The starting design was a 113-residue nanobody (VHH) directed at a mostly helical surface of an Hpt domain-containing protein from Sulfuriflexus. All structures and binding effects described here were computed, and none was measured.

Target sequence: METTTPIYDKDLSLQLAGGKPDLAEQMLGMLLRDLPQLCEQANVAAAANDNEALFRSVHKINGSTRYCGVPALGEAADELELEIKAGSTDITAAIQRLNEEAERLIALKKQ

Starting design: QVQLQESGGGLVQPGGSLRLSCAASGTIGRIPVMGWYRQAPGKERELVASIMDTGSTEYAESVEGRFTISRDNVKNTLYLQMNSLKPEDTAMYYCRDELRDSWGQGTQVTVSS

Predicted starting complex, target first:
Amino acid sequence: METTTPIYDKDLSLQLAGGKPDLAEQMLGMLLRDLPQLCEQANVAAAANDNEALFRSVHKINGSTRYCGVPALGEAADELELEIKAGSTDITAAIQRLNEEAERLIALKKQ
Amino acid sequence: QVQLQESGGGLVQPGGSLRLSCAASGTIGRIPVMGWYRQAPGKERELVASIMDTGSTEYAESVEGRFTISRDNVKNTLYLQMNSLKPEDTAMYYCRDELRDSWGQGTQVTVSS
Repeated sequence: METTTPIYDKDLSLQLAGGKPDLAEQMLGMLLRDLPQLCEQANVAAAANDNEALFRSVHKINGSTRYCGVPALGEAADELELEIKAGSTDITAAIQRLNEEAERLIALKKQ
Repeated sequence: QVQLQESGGGLVQPGGSLRLSCAASGTIGRIPVMGWYRQAPGKERELVASIMDTGSTEYAESVEGRFTISRDNVKNTLYLQMNSLKPEDTAMYYCRDELRDSWGQGTQVTVSS
């Protein structure tokens, strides 16, 4: 199987920032700063069966990934959002994937 | 394509407050990051604060705790609440759409007794 979804796509990140490396870095940095709190909010909401709060947290993550070249996290957030909208009763695997991709991105960009 | 207009500047005593506004207009889609910059006489223009349309913020160390950046995504308006103003905050203040490199014409803030 040759399916590879990169954690970080530098060329895409630059493209989304209008060709400006400093802006691409700024947007990624701002995402990385907020990501742990957003994931925690989603995890708490899921544990409380608060679908409205869960959707808000996941939607914010999903929207933020659209500015950054972070396809793996973006894919996980998008898939989870779709399951929430569909009223899925078991979103455990999708939440786990979201948390895993968030941790992978943070670890990759940590210096 | 984005046009930016700052307002709210003025003369204020040390310790005072001002609230700056920046209205964005024109044919616009998303404005992912907006910022406030300032330029004091004889100095380079410097970033004061920035904010994403998601609400994430960054501040220059010199203004952290005193200034608050915010935005209204419905009105496409950027704000800067400036408290505990000091003479060194005296500058022309500009707002910027970071993606499009659009700048306003600036609004003067003068802090003097």

Residues are numbered sequentially along each chain, without an antibody numbering scheme. In the binder's CDR1, Arg30 and Pro32 rested on target Tyr67, and Val33 on Leu23 and Met27. In CDR2, Met52 lay against target Met30 and Tyr67, and Thr54 against Ser64. Binder Ser50 and Ser56 hydrogen-bonded to Gln26 and Asp34, respectively, while the Thr57 backbone and Glu58 side chain engaged target Arg33. Ser56 and Glu58 also touched Met30. In CDR3, Glu98 and Leu99 covered target Leu23 and formed backbone hydrogen bonds with the loop residue Lys20. Leu99 also reached Ala17, and binder Asp101 formed a salt bridge with Lys20.

## Round 1: position 52

The CDR2 substitution p.Met52Trp ranked worse than the starting design. Methionine had fitted against target Met30 and Tyr67, whereas the variant could not be placed with confidence. A rigid indole may be too bulky for a space suited to a flexible chain.

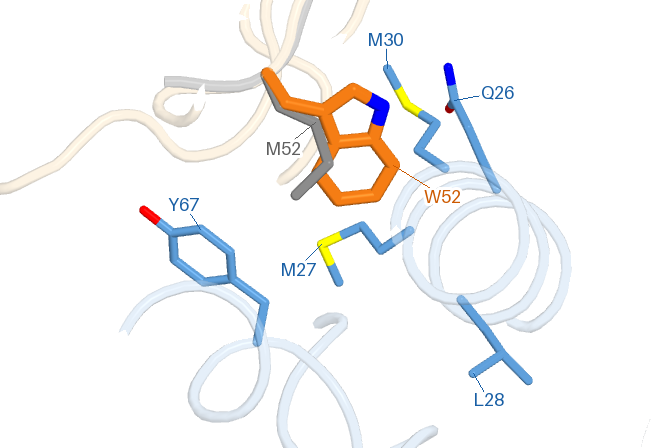
The p.Met52Trp variant overlaid on the earlier pose near target Met27, Met30 and Tyr67, with the old side chain gray, the new one orange and target residues blue. Throughout, dashed lines are the polar contacts of just the one model drawn; the text counts only contacts that most of the models share.

## Round 2: position 58

The charge reversal p.Glu58Lys, in CDR2, was predicted to be harmless, and was not adopted. Glutamate had packed on target Met30 and paired with Arg33, while lysine only grazed them. The salt bridge therefore appeared to contribute little overall.

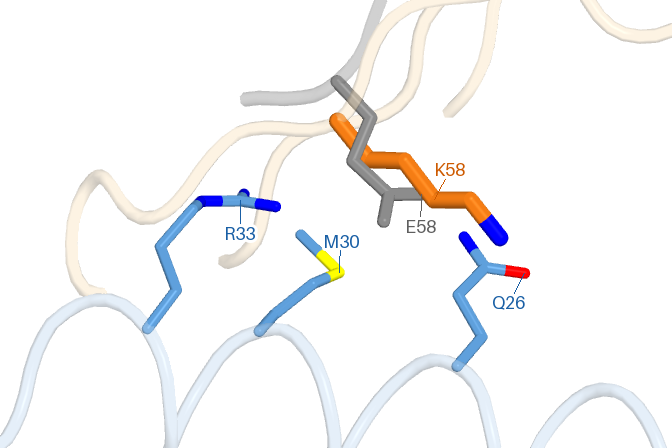
Binder p.Glu58Lys beside target Gln26, Met30 and Arg33.

## Round 3: positions 30 and 99

The pair p.Arg30Phe + p.Leu99Tyr was strongly disfavored by the calculation. Binder Arg30 had met target Tyr67, and Leu99 had lain on Ala17 and Leu23. No reliable pose emerged with the two aromatic rings, and their separate effects could not be resolved.

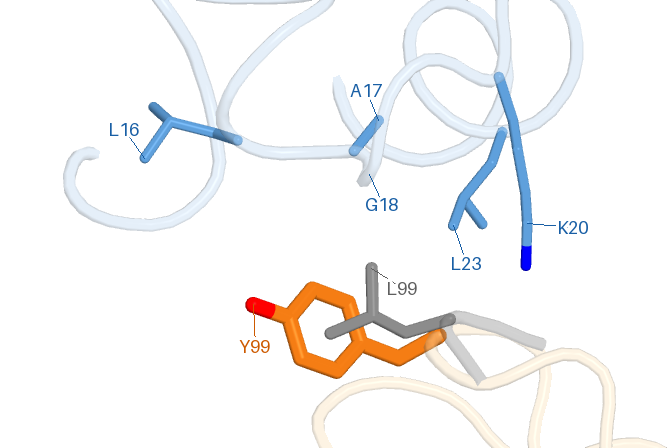
The p.Leu99Tyr substitution overlaid on the earlier pose near target Ala17, Lys20 and Leu23.

## Round 4: position 32

With p.Pro32Ala in CDR1, the design was expected to be a weaker binder. Proline had packed against target Tyr67, but the alanine variant's placement was uncertain. Proline both restrains a loop and sits well on aromatic rings, and either property may have mattered.

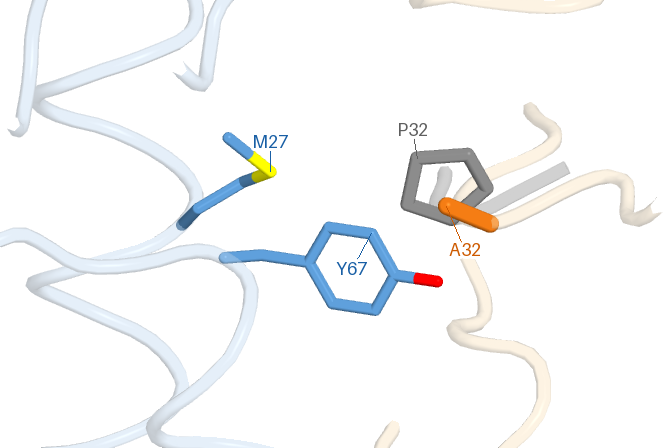
Binder p.Pro32Ala beside target Met27 and Tyr67.

## Round 5: position 54

The CDR2 substitution p.Thr54Val ranked better and gave the best design so far. Threonine had touched target Ser64, whereas valine settled against Gly63. Replacing a hydroxyl with a methyl group preserves the branched shape, and plausibly suited the exposed helix surface at a glycine.

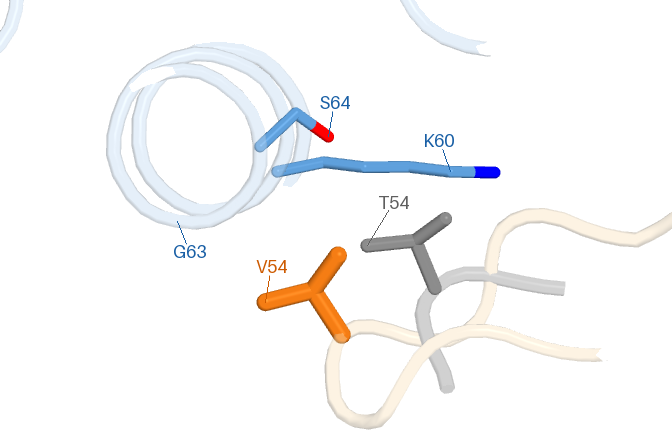
Binder p.Thr54Val beside target Lys60, Gly63 and Ser64.

## Round 6: position 30

In CDR1, p.Arg30Pro was predicted to be helpful and was carried forward with Val54. In the preceding model, arginine only brushed target Arg66 and Tyr67, but proline packed on the tyrosine. Stiffening the loop, or removing a positive charge near Arg66, may also have contributed.

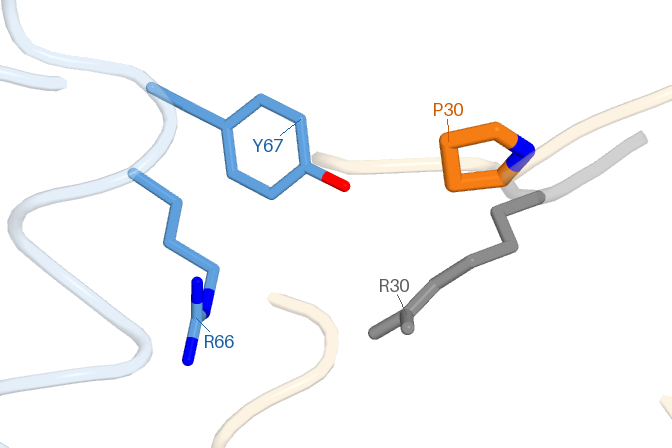
Binder p.Arg30Pro beside target Arg66 and Tyr67.

## Round 7: position 58

The substitution p.Glu58Leu ranked level with the best design so far and was set aside. Leucine gave up the salt bridge to target Arg33 and lay against Gln26 and Met30. Elsewhere, binder Ser50 gained contact with Met30, and Met52 and Ser56 with Ser64, but Val33 left Leu23 and Asp101 lost its salt bridge to Lys20. These shifts may have cancelled out.

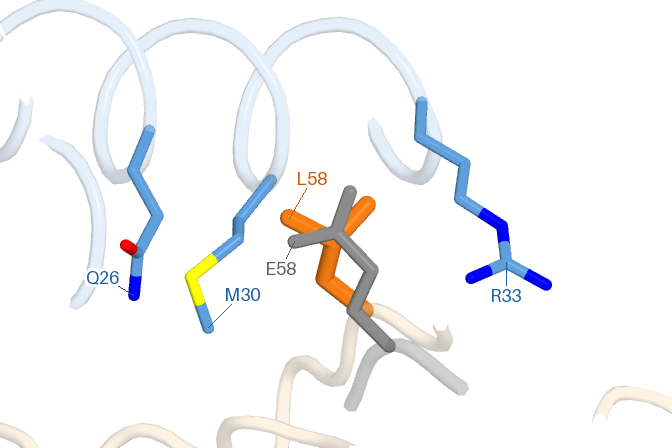
Binder p.Glu58Leu beside target Gln26, Met30 and Arg33.

## Round 8: position 99

The CDR3 substitution p.Leu99Gly was predicted to be very harmful. Leucine had covered target Ala17 and Leu23, while glycine scarcely reached Lys20 and Leu23. Removing the side chain probably left a hydrophobic patch uncovered and loosened the loop.

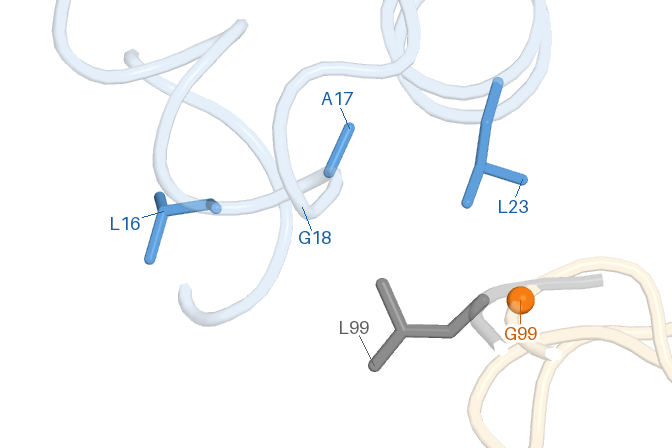
Binder p.Leu99Gly beside target Leu16, Ala17, Gly18 and Leu23.

## Round 9: position 98

The calculation was indifferent to p.Glu98Gln in CDR3, so it was not kept. Glutamate had packed on target Leu23, whereas glutamine hydrogen-bonded to Gln26. A like-charge approach between binder Arg96 and target Lys20 also disappeared, without evident net benefit.

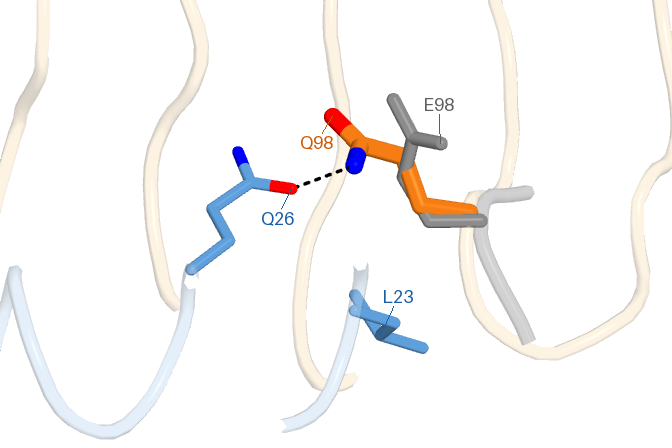
Binder p.Glu98Gln beside target Leu23 and Gln26.

## Round 10: positions 32 and 99

Together, p.Pro32Leu + p.Leu99Phe ranked far worse than the best design so far. The original residues had packed on target Tyr67 and on Ala17 and Leu23, respectively, and the variant had no dependable pose. Both positions had already proved sensitive, so either substitution could have been responsible.

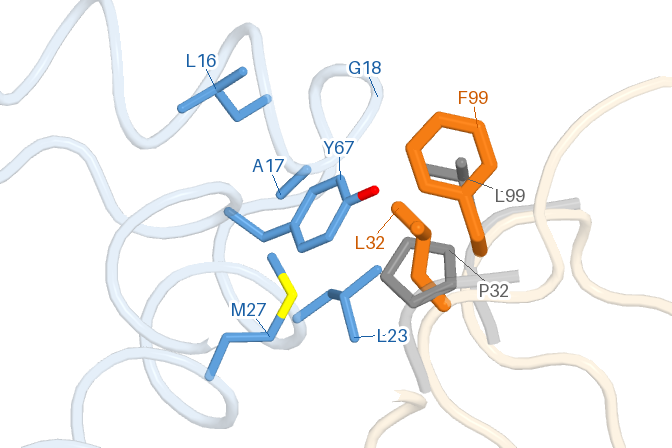
Binder p.Pro32Leu + p.Leu99Phe with target Ala17, Leu23, Met27 and Tyr67.

## Round 11: position 54

The reversion p.Val54Thr was expected to give a much weaker binder. Valine by then touched both target Gly63 and Ser64, while threonine retained only Gly63. This agreed with a preference for a nonpolar side chain, although the small contact change hardly explained the size of the effect.

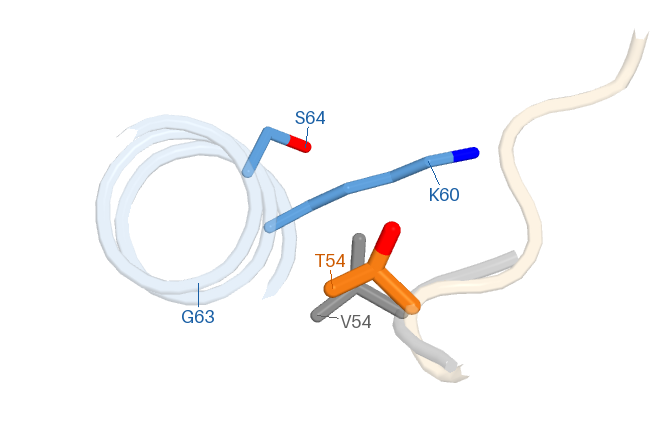
Binder p.Val54Thr beside target Lys60, Gly63 and Ser64.

## Round 12: positions 50 and 99

The combination p.Ser50His + p.Leu99Phe was heavily disfavored by the calculation. Binder Ser50 had hydrogen-bonded to target Gln26, and Leu99 had covered Ala17 and Leu23. The variant could not be positioned reliably, and crowding by either larger side chain was possible.

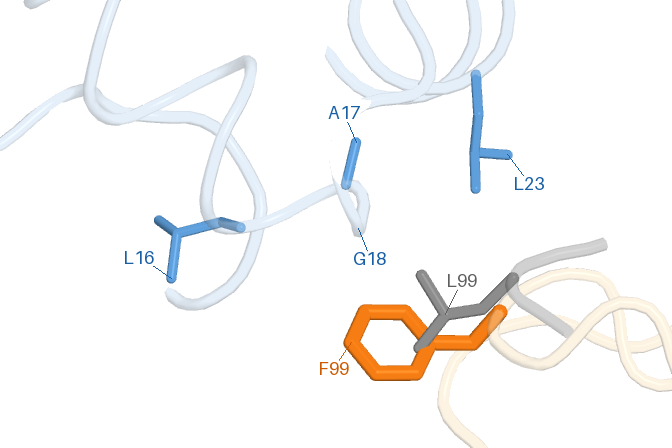
Binder p.Leu99Phe beside target Leu16, Ala17, Gly18 and Leu23.

## Round 13: positions 58 and 98

Combining p.Glu58Leu + p.Glu98Gln ranked far better, and both substitutions joined the best design so far. Leu58 again exchanged the salt bridge with target Arg33 for packing on Gln26, while keeping Met30. Gln98 now both stayed on target Leu23 and hydrogen-bonded to Gln26, and binder Arg96 no longer approached Lys20.

Each substitution had been neutral alone on the same background, so the gain belonged to the pair. The two uncharged side chains may have cooperated around Gln26, and the contacts lost elsewhere with Leu58 alone were not lost here.

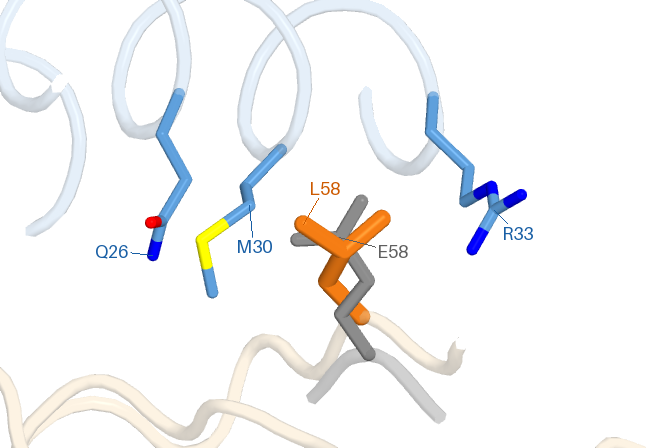
Binder p.Glu58Leu beside target Gln26, Met30 and Arg33.

## Round 14: position 99

The conservative substitution p.Leu99Val was predicted to be harmful. Valine preserved the backbone hydrogen bond to target Lys20 and the packing on Leu23, but no longer reached Ala17. A new hydrogen bond from binder Asp53 to target Tyr67 did not compensate, suggesting that leucine's extra length mattered.

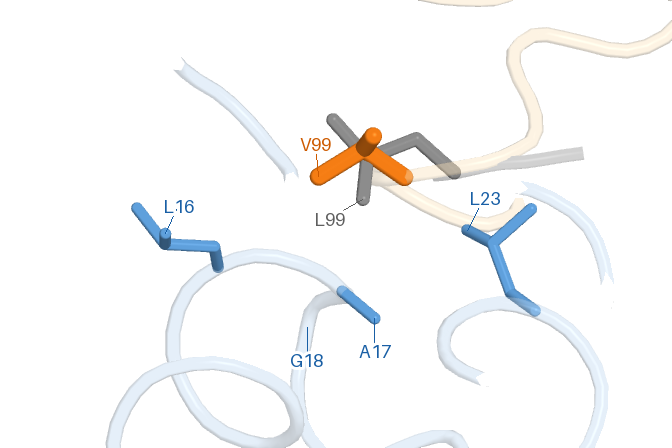
Binder p.Leu99Val beside target Leu16, Ala17, Gly18 and Leu23.

## Round 15: positions 98 and 99

With p.Gln98Trp + p.Leu99Met, the design was expected to be a much weaker binder. These CDR3 neighbors had together engaged target Ala17, Lys20, Leu23 and Gln26, and the variant yielded no trustworthy pose. Hydrophobic character alone was apparently insufficient, though neither substitution was tested separately.

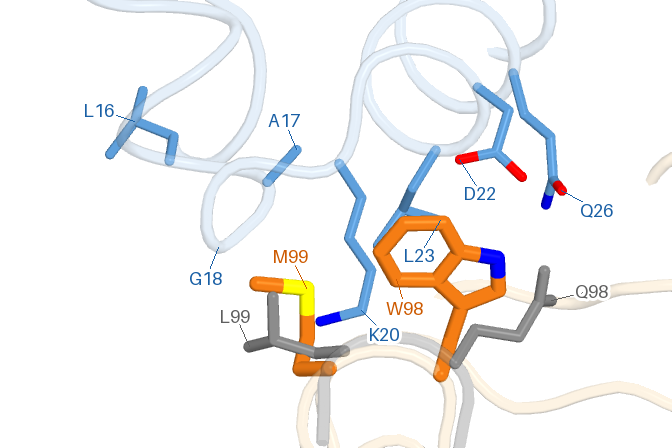
The p.Gln98Trp + p.Leu99Met variant overlaid on the earlier pose near target Ala17, Lys20, Leu23 and Gln26.

## Round 16: positions 56 and 99

The pair p.Ser56Arg + p.Leu99Phe ranked far worse. Binder Ser56 had hydrogen-bonded to target Asp34, with Leu99 on Ala17 and Leu23. Arginine could in principle pair with that aspartate, but no confident pose was found. Every variant containing Phe99 had fared badly, so the effect of arginine itself remained unclear.

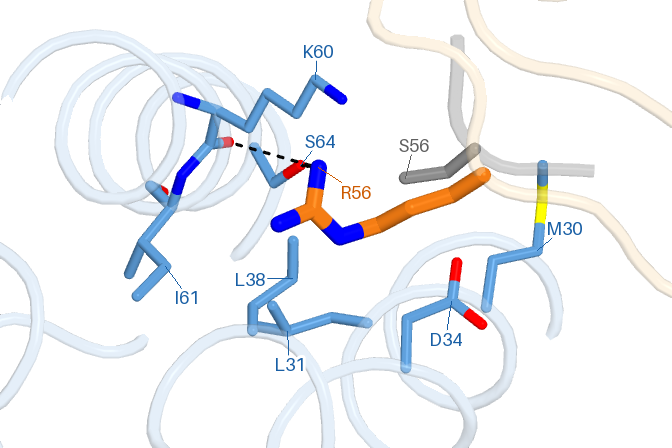
Binder p.Ser56Arg near target Met30, Asp34, Lys60 and Ser64.

## Round 17: positions 58 and 98

Introducing p.Leu58Trp + p.Gln98Tyr was predicted to be very harmful. Binder Leu58 had lain on target Gln26 and Met30, and Gln98 had engaged Leu23 and Gln26. The variant's pose was uncertain, perhaps because one or both rings overfilled the space around Gln26.

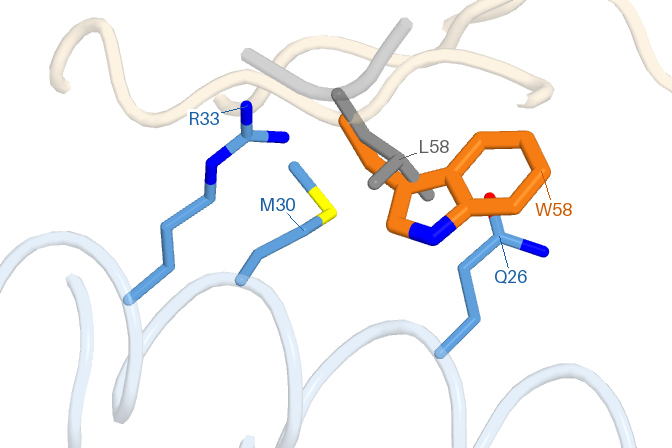
Binder p.Leu58Trp beside target Gln26, Met30 and Arg33.

## Round 18: positions 52 and 98

The calculation strongly disfavored p.Met52Leu + p.Gln98Arg. Binder Met52 had spanned target Met27, Met30 and Tyr67, whereas leucine touched only Met30. Arg98 kept glutamine's contacts with Leu23 and Gln26 and added a salt bridge to target Asp22. Lost packing at position 52 was a plausible cause, but a cost from arginine could not be excluded.

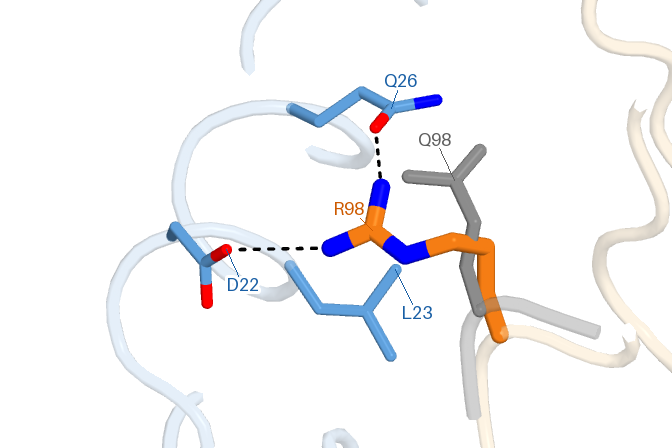
Binder p.Gln98Arg beside target Asp22, Leu23 and Gln26.

## The final design and the target's preferences

The best design overall came from round 13 and carried p.Arg30Pro + p.Thr54Val + p.Glu58Leu + p.Glu98Gln. It ranked far better than the starting design, and its interface was predicted with confidence.

Final design: QVQLQESGGGLVQPGGSLRLSCAASGTIGPIPVMGWYRQAPGKERELVASIMDVGSTLYAESVEGRFTISRDNVKNTLYLQMNSLKPEDTAMYYCRDQLRDSWGQGTQVTVSS

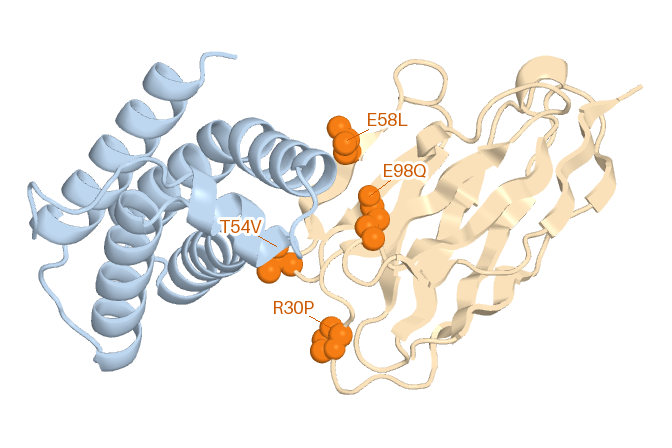
The final complex, with the target pale blue, the binder pale orange and the side chains that differ from the start shown as orange spheres.

The predictions favored closely fitted, moderately sized nonpolar side chains on the binder: Leu99 on target Ala17 and Leu23, Met52 across Met27, Met30 and Tyr67, Pro32 on Tyr67, and Val54 against Lys60, Gly63 and Ser64. Proline was also preferred to arginine at position 30, although it was not among the final contacts. Around target Gln26, uncharged Leu58 and Gln98 were favored as a pair, and the salt bridge to Arg33 was dispensable. Binder Val33 on Leu23 and Met27, Asp101 against Lys20, and the hydrogen bonds from Ser50 to Gln26 and Ser56 to Asp34 completed the interface, though their individual importance was not tested.

The predictions argued against shortening Leu99, replacing Pro32 or Met52, and restoring a hydroxyl at position 54. Every variant that introduced an aromatic ring also ranked lower, although only Trp52 was tested alone. Overall, the calculation favored snug packing on this helical surface over added bulk or additional salt bridges.